Changing a minibinder against a cupin protein

The target is a Cupin type-2 domain-containing protein from Gammaproteobacteria: MIKTRIIETAIDENGNSYIFLDKEQTGWDLPGHTITDLFFSEQCPPDMLATNHEMEDKNFNLKPNQLRFFRSDIFPTKPVYDKLPSDEKPKDFKTLFYHSTTTVDYVMVTRGEIVMIVADKKVTLKAGDVVIQRGAAHAWHNYTNEVATIMGVMIGVELPKQFKRIDTVQPD

The starting minibinder is: QREPDLTIKGVVKFVQDYAGLNYDQMRLTLVYFYKDNYDIKMKRYGNDSFEAELVNKKTGERLKFRKVGNKIEILEA

Folding the sequences together gives this model.
Amino acid sequence: MIKTRIIETAIDENGNSYIFLDKEQTGWDLPGHTITDLFFSEQCPPDMLATNHEMEDKNFNLKPNQLRFFRSDIFPTKPVYDKLPSDEKPKDFKTLFYHSTTTVDYVMVTRGEIVMIVADKKVTLKAGDVVIQRGAAHAWHNYTNEVATIMGVMIGVELPKQFKRIDTVQPD
Amino acid sequence: QREPDLTIKGVVKFVQDYAGLNYDQMRLTLVYFYKDNYDIKMKRYGNDSFEAELVNKKTGERLKFRKVGNKIEILEA
Repeated sequence: MIKTRIIETAIDENGNSYIFLDKEQTGWDLPGHTITDLFFSEQCPPDMLATNHEMEDKNFNLKPNQLRFFRSDIFPTKPVYDKLPSDEKPKDFKTLFYHSTTTVDYVMVTRGEIVMIVADKKVTLKAGDVVIQRGAAHAWHNYTNEVATIMGVMIGVELPKQFKRIDTVQPD
Repeated sequence: QREPDLTIKGVVKFVQDYAGLNYDQMRLTLVYFYKDNYDIKMKRYGNDSFEAELVNKKTGERLKFRKVGNKIEILEA
């Protein structure tokens, strides 16, 4: 089970620093990956004095100006694909999990190796590498035998006219 | 990843916790975690409007639920 220690600091009414919370957050599972919600804000910029940063629903999309900080642990992709029934999996393996979101994303690979698929390109990424997603549809695939981790901030934005919504690709 | 709770009560909690998923996401997720233990039928009315039925292959226990917007309504469990 994926667990993350989250420490959140704050200032009191006199401006003195303190530790607001120190908790263990359990991730929630999807096919092939686990999402850990780290921080959520209804607004950008966040309110420095707000005390509730819980995300109410398990979801990927954001309204304009909402902000989320997340961890995603991505399991080896081929076993996930192979587990799916033939009538429930995409014919083209590379379209598995291919999607866009209504966000600009700032992502770092923090563990292992991951492949990002954008259009007809594959980009191999290792720990320390960064991706900035400005609405491009993409998939994250793990071609290793070990869990890879990405961490990032997503900010909901107003959509330009050319933006194409692509939800997770499903088999016919 | 951990094994989900395969009881009817476990599936009810799962779908309520995952109420934010649209039709395509929910279908993939239910198939991935529950197809081995449940027969799954779904009827789509829209991305955020659908019904589902899961029948436990061993016990015959049945869950029916409906999603409208971000709300899950348990119709039978």

Every structure and effect here is computed, and none has experimental confirmation.

Problem. The starting design is our template. Its Tyr32, in helix 2, packs against target Pro31, Val80, Lys83 and Leu84, and its backbone hydrogen-bonds to Lys83. Its loop residue Leu21 grazes target Leu30 and Lys58. Should L21V/Y32V be avoided?

Solution. Yes, predicted binding drops sharply. The candidate cannot be placed on the target with confidence. Valine may be too short to replace the ring, though either change could be responsible.

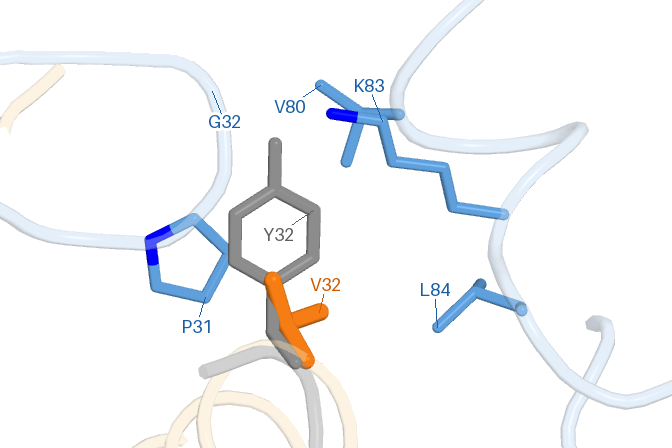
Y32V near target Pro31, Val80, Lys83 and Leu84, with the old side chain gray, the new one orange and target residues blue. In every panel, a dashed line is a polar contact in that particular model; a bond that most other predictions lack is treated as absent in the text.

Problem. Binder Asp17, in helix 1, only brushes target Lys58, while Tyr32 has the contacts just described. Tell me whether D17E/Y32M gains or loses predicted affinity.

Solution. It loses affinity in the model. Glu17 remains peripheral, and Met32 keeps target Pro31 and Leu84 but gives up Val80 and Lys83. A flexible chain probably covers this patch less well than a broad ring.

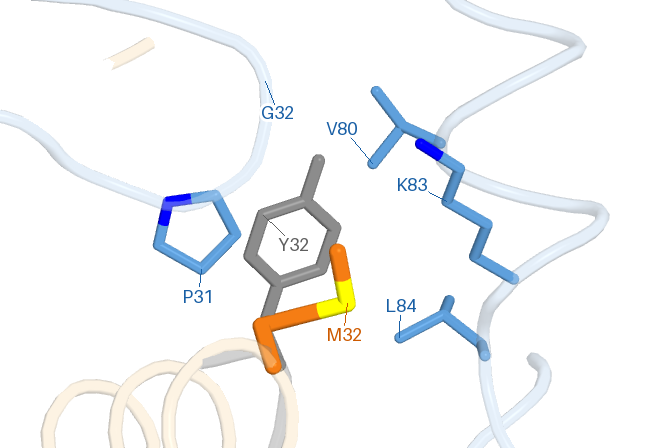
Y32M beside target Pro31, Val80, Lys83 and Leu84.

Problem. In binder helix 2, Val31 rests on target Pro85 and Glu88, and Phe33 on Asp29 and Leu30. Leu21 is marginal. Is L21V/V31N/F33K predicted to gain affinity?

Solution. No, computed affinity falls steeply. Val21 reaches target Trp28 and Lys58, but Asn31 keeps only Glu88 and Lys33 has no stable partner. Losing two nonpolar contacts is the likely cost.

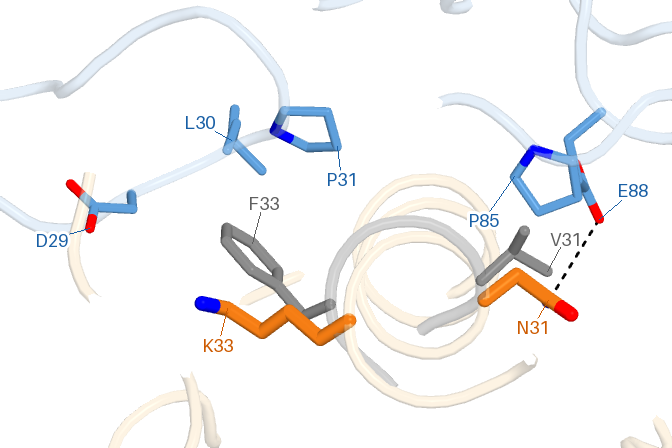
V31N/F33K with target Asp29, Leu30, Pro85 and Glu88.

Problem. Binder Gln25, in helix 2, lies against target Phe60, and Lys35, in the following loop, against Pro85. Is Q25M/K35S expected to bind less well than the template?

Solution. No, better binding is predicted, and this becomes the template. Met25 touches target Leu30 as well as Phe60, while Ser35 hardly reaches Pro85. Methionine plausibly suits these greasy neighbors better than an amide, though the two changes are not separated.

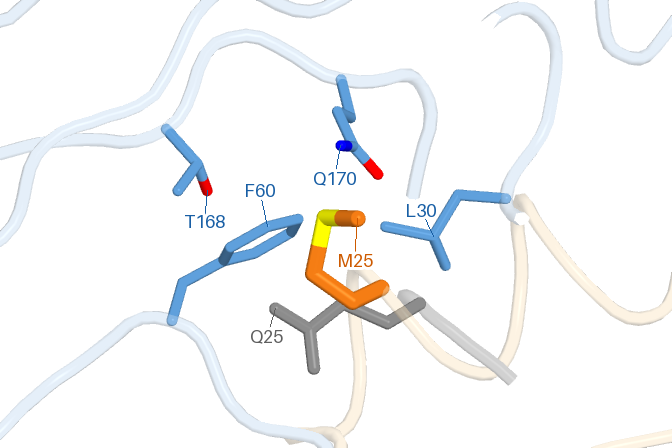
Q25M near target Leu30 and Phe60.

Problem. Binder Tyr18, in helix 1, contacts target Trp28, Asp29, Leu30 and Lys58 and hydrogen-bonds to the Asp29 backbone. Binder Leu21 now sits on target Leu30, and Leu28, in helix 2, on Pro31, Leu84 and Phe97. Is Y18Q/L21D/L28G worth pursuing?

Solution. No, it is predicted to bind far worse, and no reliable pose emerges. Three hydrophobic side chains go at once, and glycine may also loosen the helix.

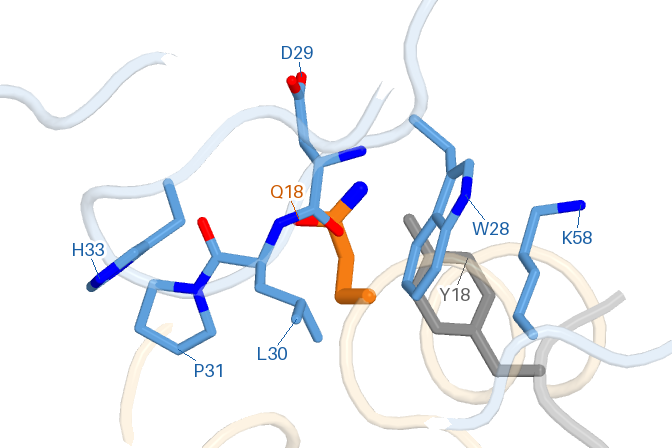
Y18Q, laid onto the template's pose, near target Trp28, Asp29, Leu30 and Lys58.

Problem. Binder Arg27, in helix 2, forms a salt bridge with target Glu88. Binder Val31 touches target Pro85 and Glu88, and Phe33 touches Asp29 and Leu30. Should R27F/V31N/F33Y be avoided?

Solution. Yes, modelled binding drops. Phe27 meets target Glu88 without a complementary charge, and Asn31 again misses Pro85. These losses seem to outweigh a new hydrogen bond from Tyr33 to the target's Leu30 backbone.

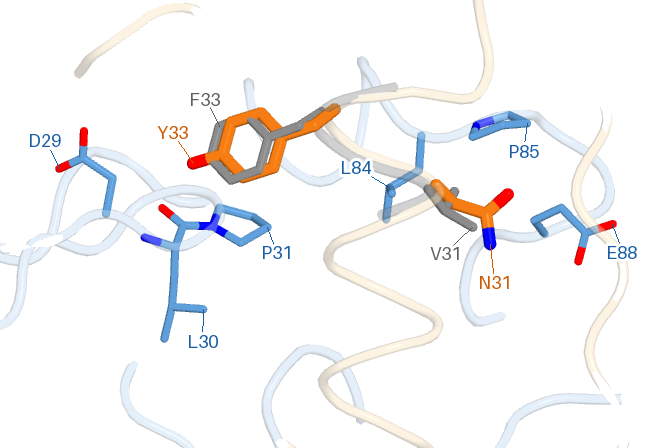
V31N/F33Y with target Leu30, Pro31, Pro85 and Glu88.

Problem. Binder Arg2, in the opening loop, leans on target Met1, and Asp24, early in helix 2, hydrogen-bonds to target Thr168. Tell me whether R2K/D24P gains or loses predicted affinity.

Solution. It gains affinity in the model and becomes the template. Lys2 keeps its neighbor, while Pro24 packs against target Asp167 and Gln170, with a backbone hydrogen bond to the latter. Proline fits a helix's first turn and removes a negative charge near target Asp167, which may help, but Lys2 could also contribute.

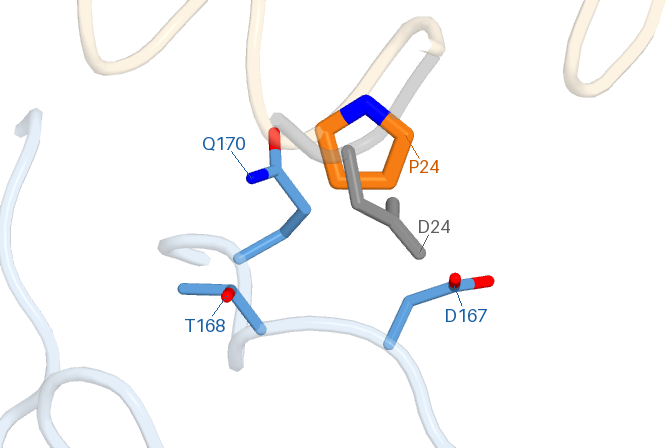
D24P beside target Asp167, Thr168 and Gln170.

Problem. In binder helix 2, Tyr23 has no lasting target contact, and Leu28 nestles against target Leu84 and Phe97. Is Y23A/L28F predicted to be a gain-of-affinity change?

Solution. No, it reduces predicted affinity. Ala23 touches nothing on the target, and Phe28 adds Pro31 and Leu96, but binder Arg27 loses its salt bridge. The larger ring may disturb the surrounding fit.

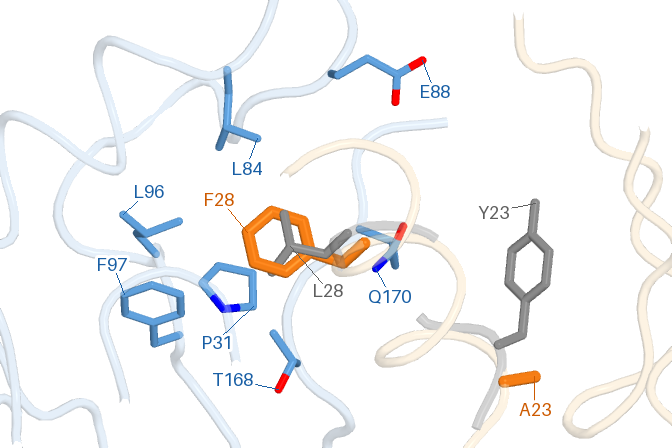
Y23A/L28F with target Pro31, Leu84, Glu88, Leu96 and Phe97.

Problem. Binder Tyr32 still spans target Pro31, Val80, Lys83 and Leu84, and binder Asn47, in a loop, hydrogen-bonds to target Asp167. Would Y32L/N47D be predicted to bind less well than the template?

Solution. Yes, much weaker binding is predicted. Leu32 loses target Val80 and the hydrogen bond to Lys83. Asp47 lets go of target Asp167, perhaps because like charges repel.

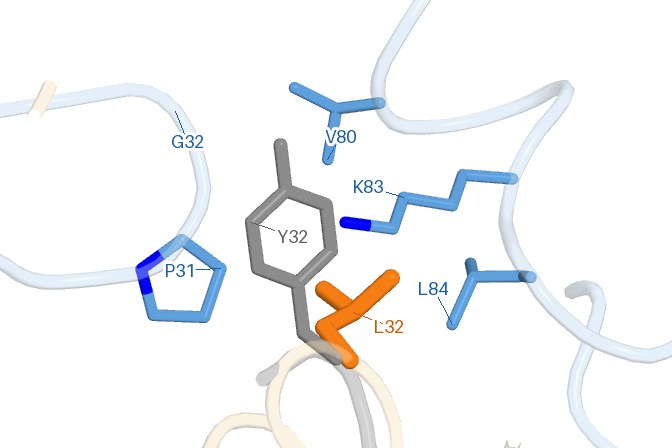
Y32L beside target Pro31, Val80, Lys83 and Leu84.

Problem. Binder Asp17 skims target Lys58. Binder Tyr18 lies on target Trp28, Asp29 and Lys58, bonding to the Asp29 backbone, and Arg44, in strand 1, has no steady partner. Is D17E/Y18R/R44K worth pursuing?

Solution. Yes, it is predicted to bind better and becomes the template. Arg18 keeps target Trp28 and the backbone bond, and binder Phe33 gains target Pro31. Glu17 and Lys44 add no contacts. Arginine may suit a tryptophan beside an acidic residue, but the contacts alone do not explain the gain.

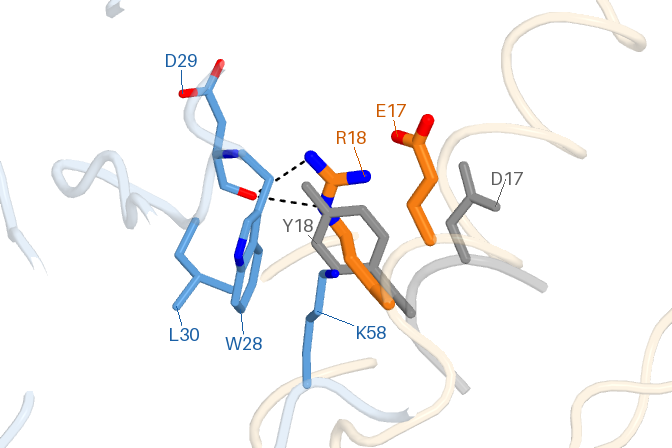
D17E/Y18R with target Trp28, Asp29, Leu30 and Lys58.

Problem. Binder Pro24 meets target Asp167 and Gln170, and Asn70, in a loop, meets target Asp57. Should P24N/N70T be avoided?

Solution. Not necessarily; the prediction is about neutral, and the template stays. Asn24 loses target Asp167 but keeps the backbone bond to Gln170, and Thr70 still touches Asp57. Proline itself therefore seems dispensable.

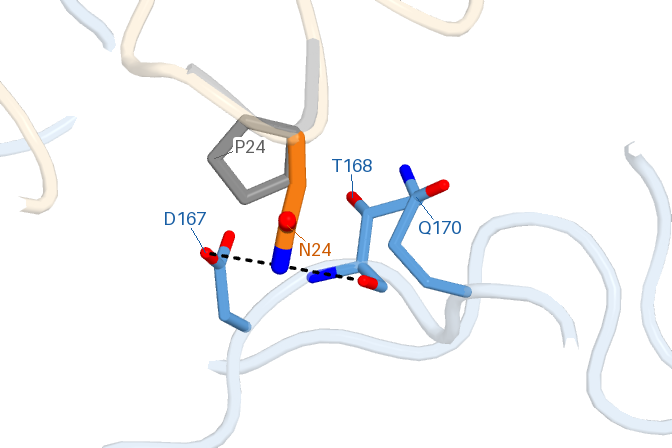
P24N near target Asp167, Thr168 and Gln170.

Problem. Binder Arg27 pairs with target Glu88, and Leu28 sits against target Leu84 and Phe97. Tell me whether R27H/L28W gains or loses predicted affinity.

Solution. It loses affinity in the model. His27 trades the salt bridge for a hydrogen bond, while Trp28 on the binder spreads onto target Glu88, Pro90 and Val169. The extra surface apparently cannot offset weaker charge pairing or crowding.

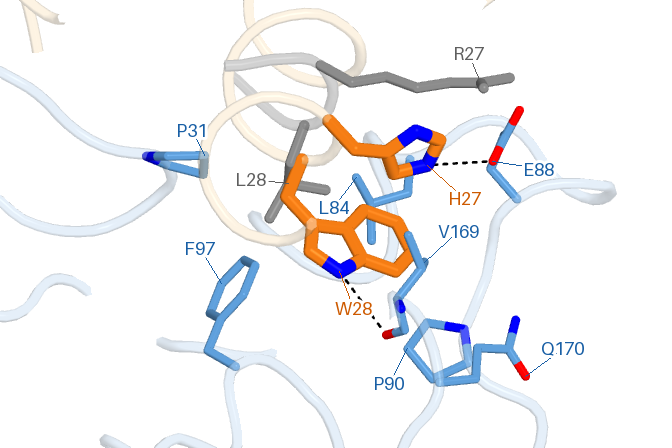
R27H/L28W with target Leu84, Glu88, Pro90, Phe97 and Val169.

Problem. Binder Arg18 holds target Trp28 and the Asp29 backbone, and Pro24 adjoins target Asp167 and Gln170. Is R18Y/P24H predicted to be a gain-of-affinity change?

Solution. No, computed affinity declines. Tyr18 regains its packing against target Asp29 and Lys58, and His24 hydrogen-bonds to Gln170. However, binder Gln1 loses target Gly32 and binder Phe33 loses target Pro31, suggesting a poorer fit along that loop.

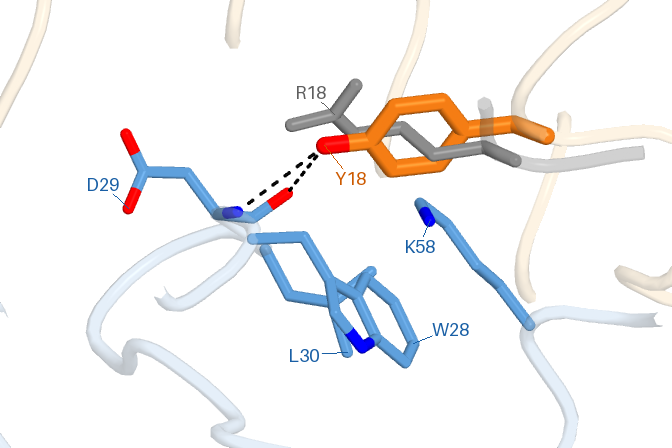
R18Y beside target Trp28, Asp29, Leu30 and Lys58.

Problem. Binder Arg18 has those same partners, and Lys44 has no regular target contact. Is R18Y/K44R expected to bind less well than the template?

Solution. Yes, weaker binding is predicted. Arg44 gains a hydrogen bond to target Gln170, yet Tyr18 again comes with lost packing on target Gly32 and Pro31. The repetition points to arginine at binder position 18, without isolating it.

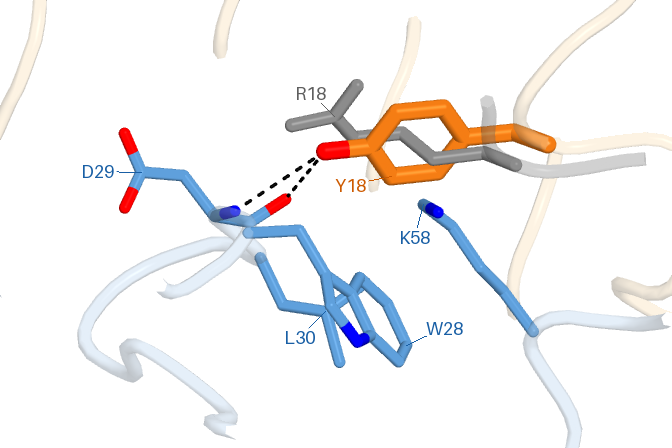
R18Y with target Trp28, Asp29, Leu30 and Lys58.

Problem. Binder Leu28 contacts target Leu84 and Phe97, and Phe33 covers target Asp29, Leu30 and Pro31. Is L28F/F33Y worth pursuing?

Solution. No, it is predicted to bind worse. Phe28 reaches more of the target and Tyr33 bonds to its Leu30 backbone, but binder Pro24 and Tyr32 lose their backbone hydrogen bonds. Added bulk may push helix 2 out of position.

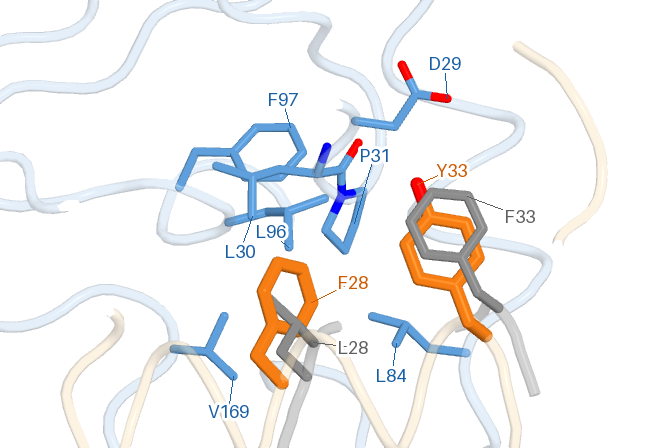
L28F/F33Y with target Leu30, Pro31, Leu84, Leu96 and Phe97.

Problem. Binder Gln1 hydrogen-bonds to the backbone of target Leu30, Gly32 and His33 and rests against Gly32 and Phe75. Binder Pro24 touches target Asp167 and bonds to Gln170. Should Q1M/P24R be avoided?

Solution. Yes, predicted binding drops. Met1 and Arg24 on the binder preserve the packing but lose the hydrogen bonds. Exposed target backbone probably needs a polar partner, which methionine cannot provide.

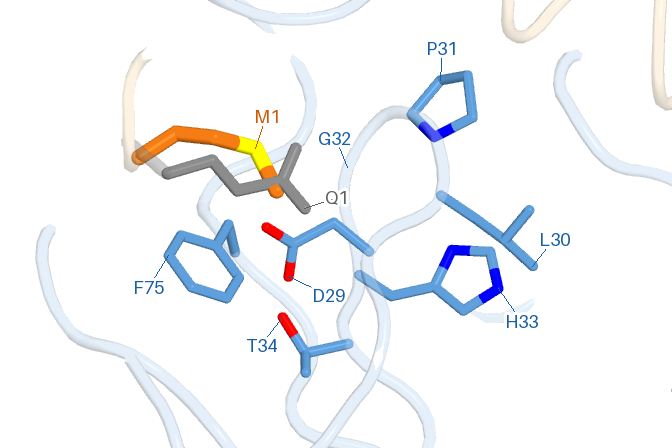
Q1M near target Leu30, Gly32, His33 and Phe75.

The best design carries R2K/D17E/Y18R/D24P/Q25M/K35S/R44K and has a confident pose, with predicted binding far better than at the start. Its sequence is: QKEPDLTIKGVVKFVQERAGLNYPMMRLTLVYFYSDNYDIKMKKYGNDSFEAELVNKKTGERLKFRKVGNKIEILEA

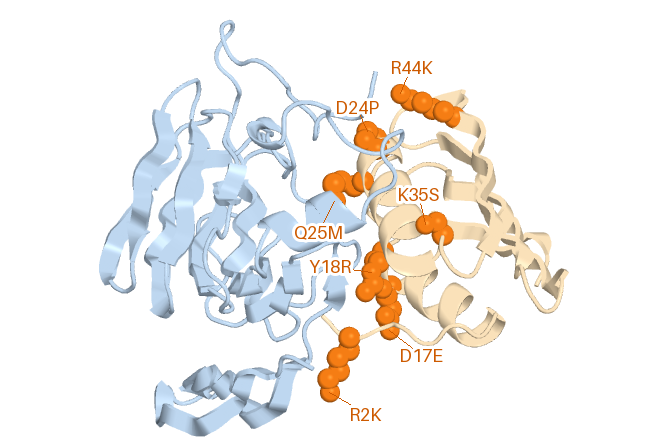
The final complex, with the target pale blue, the binder pale orange and changed side chains as orange spheres.

What does this target want? Since changes come in groups, each preference is an inference. The predictions favor a closely fitting, largely nonpolar face on binder helix 2: Met25 against target Leu30, Leu28 against Leu84 and Phe97, Val31 against Pro85, Tyr32 across Pro31, Val80, Lys83 and Leu84, and Phe33 along the Asp29 to Pro31 loop.

Around that face they favor polar anchors: binder Gln1 for the target's loop backbone, Arg18 for Trp28 and Asp29, Arg27 for Glu88, and neutral Asn47 for Asp167. Binder position 24 appears to accept proline or asparagine, both keeping a backbone bond to target Gln170.

They disfavor aliphatic replacements for binder Tyr32, glycine or aromatic rings at 28, asparagine at 31, lysine or tyrosine at 33, and loss of those anchors. Touching more of the target does not by itself improve predicted binding.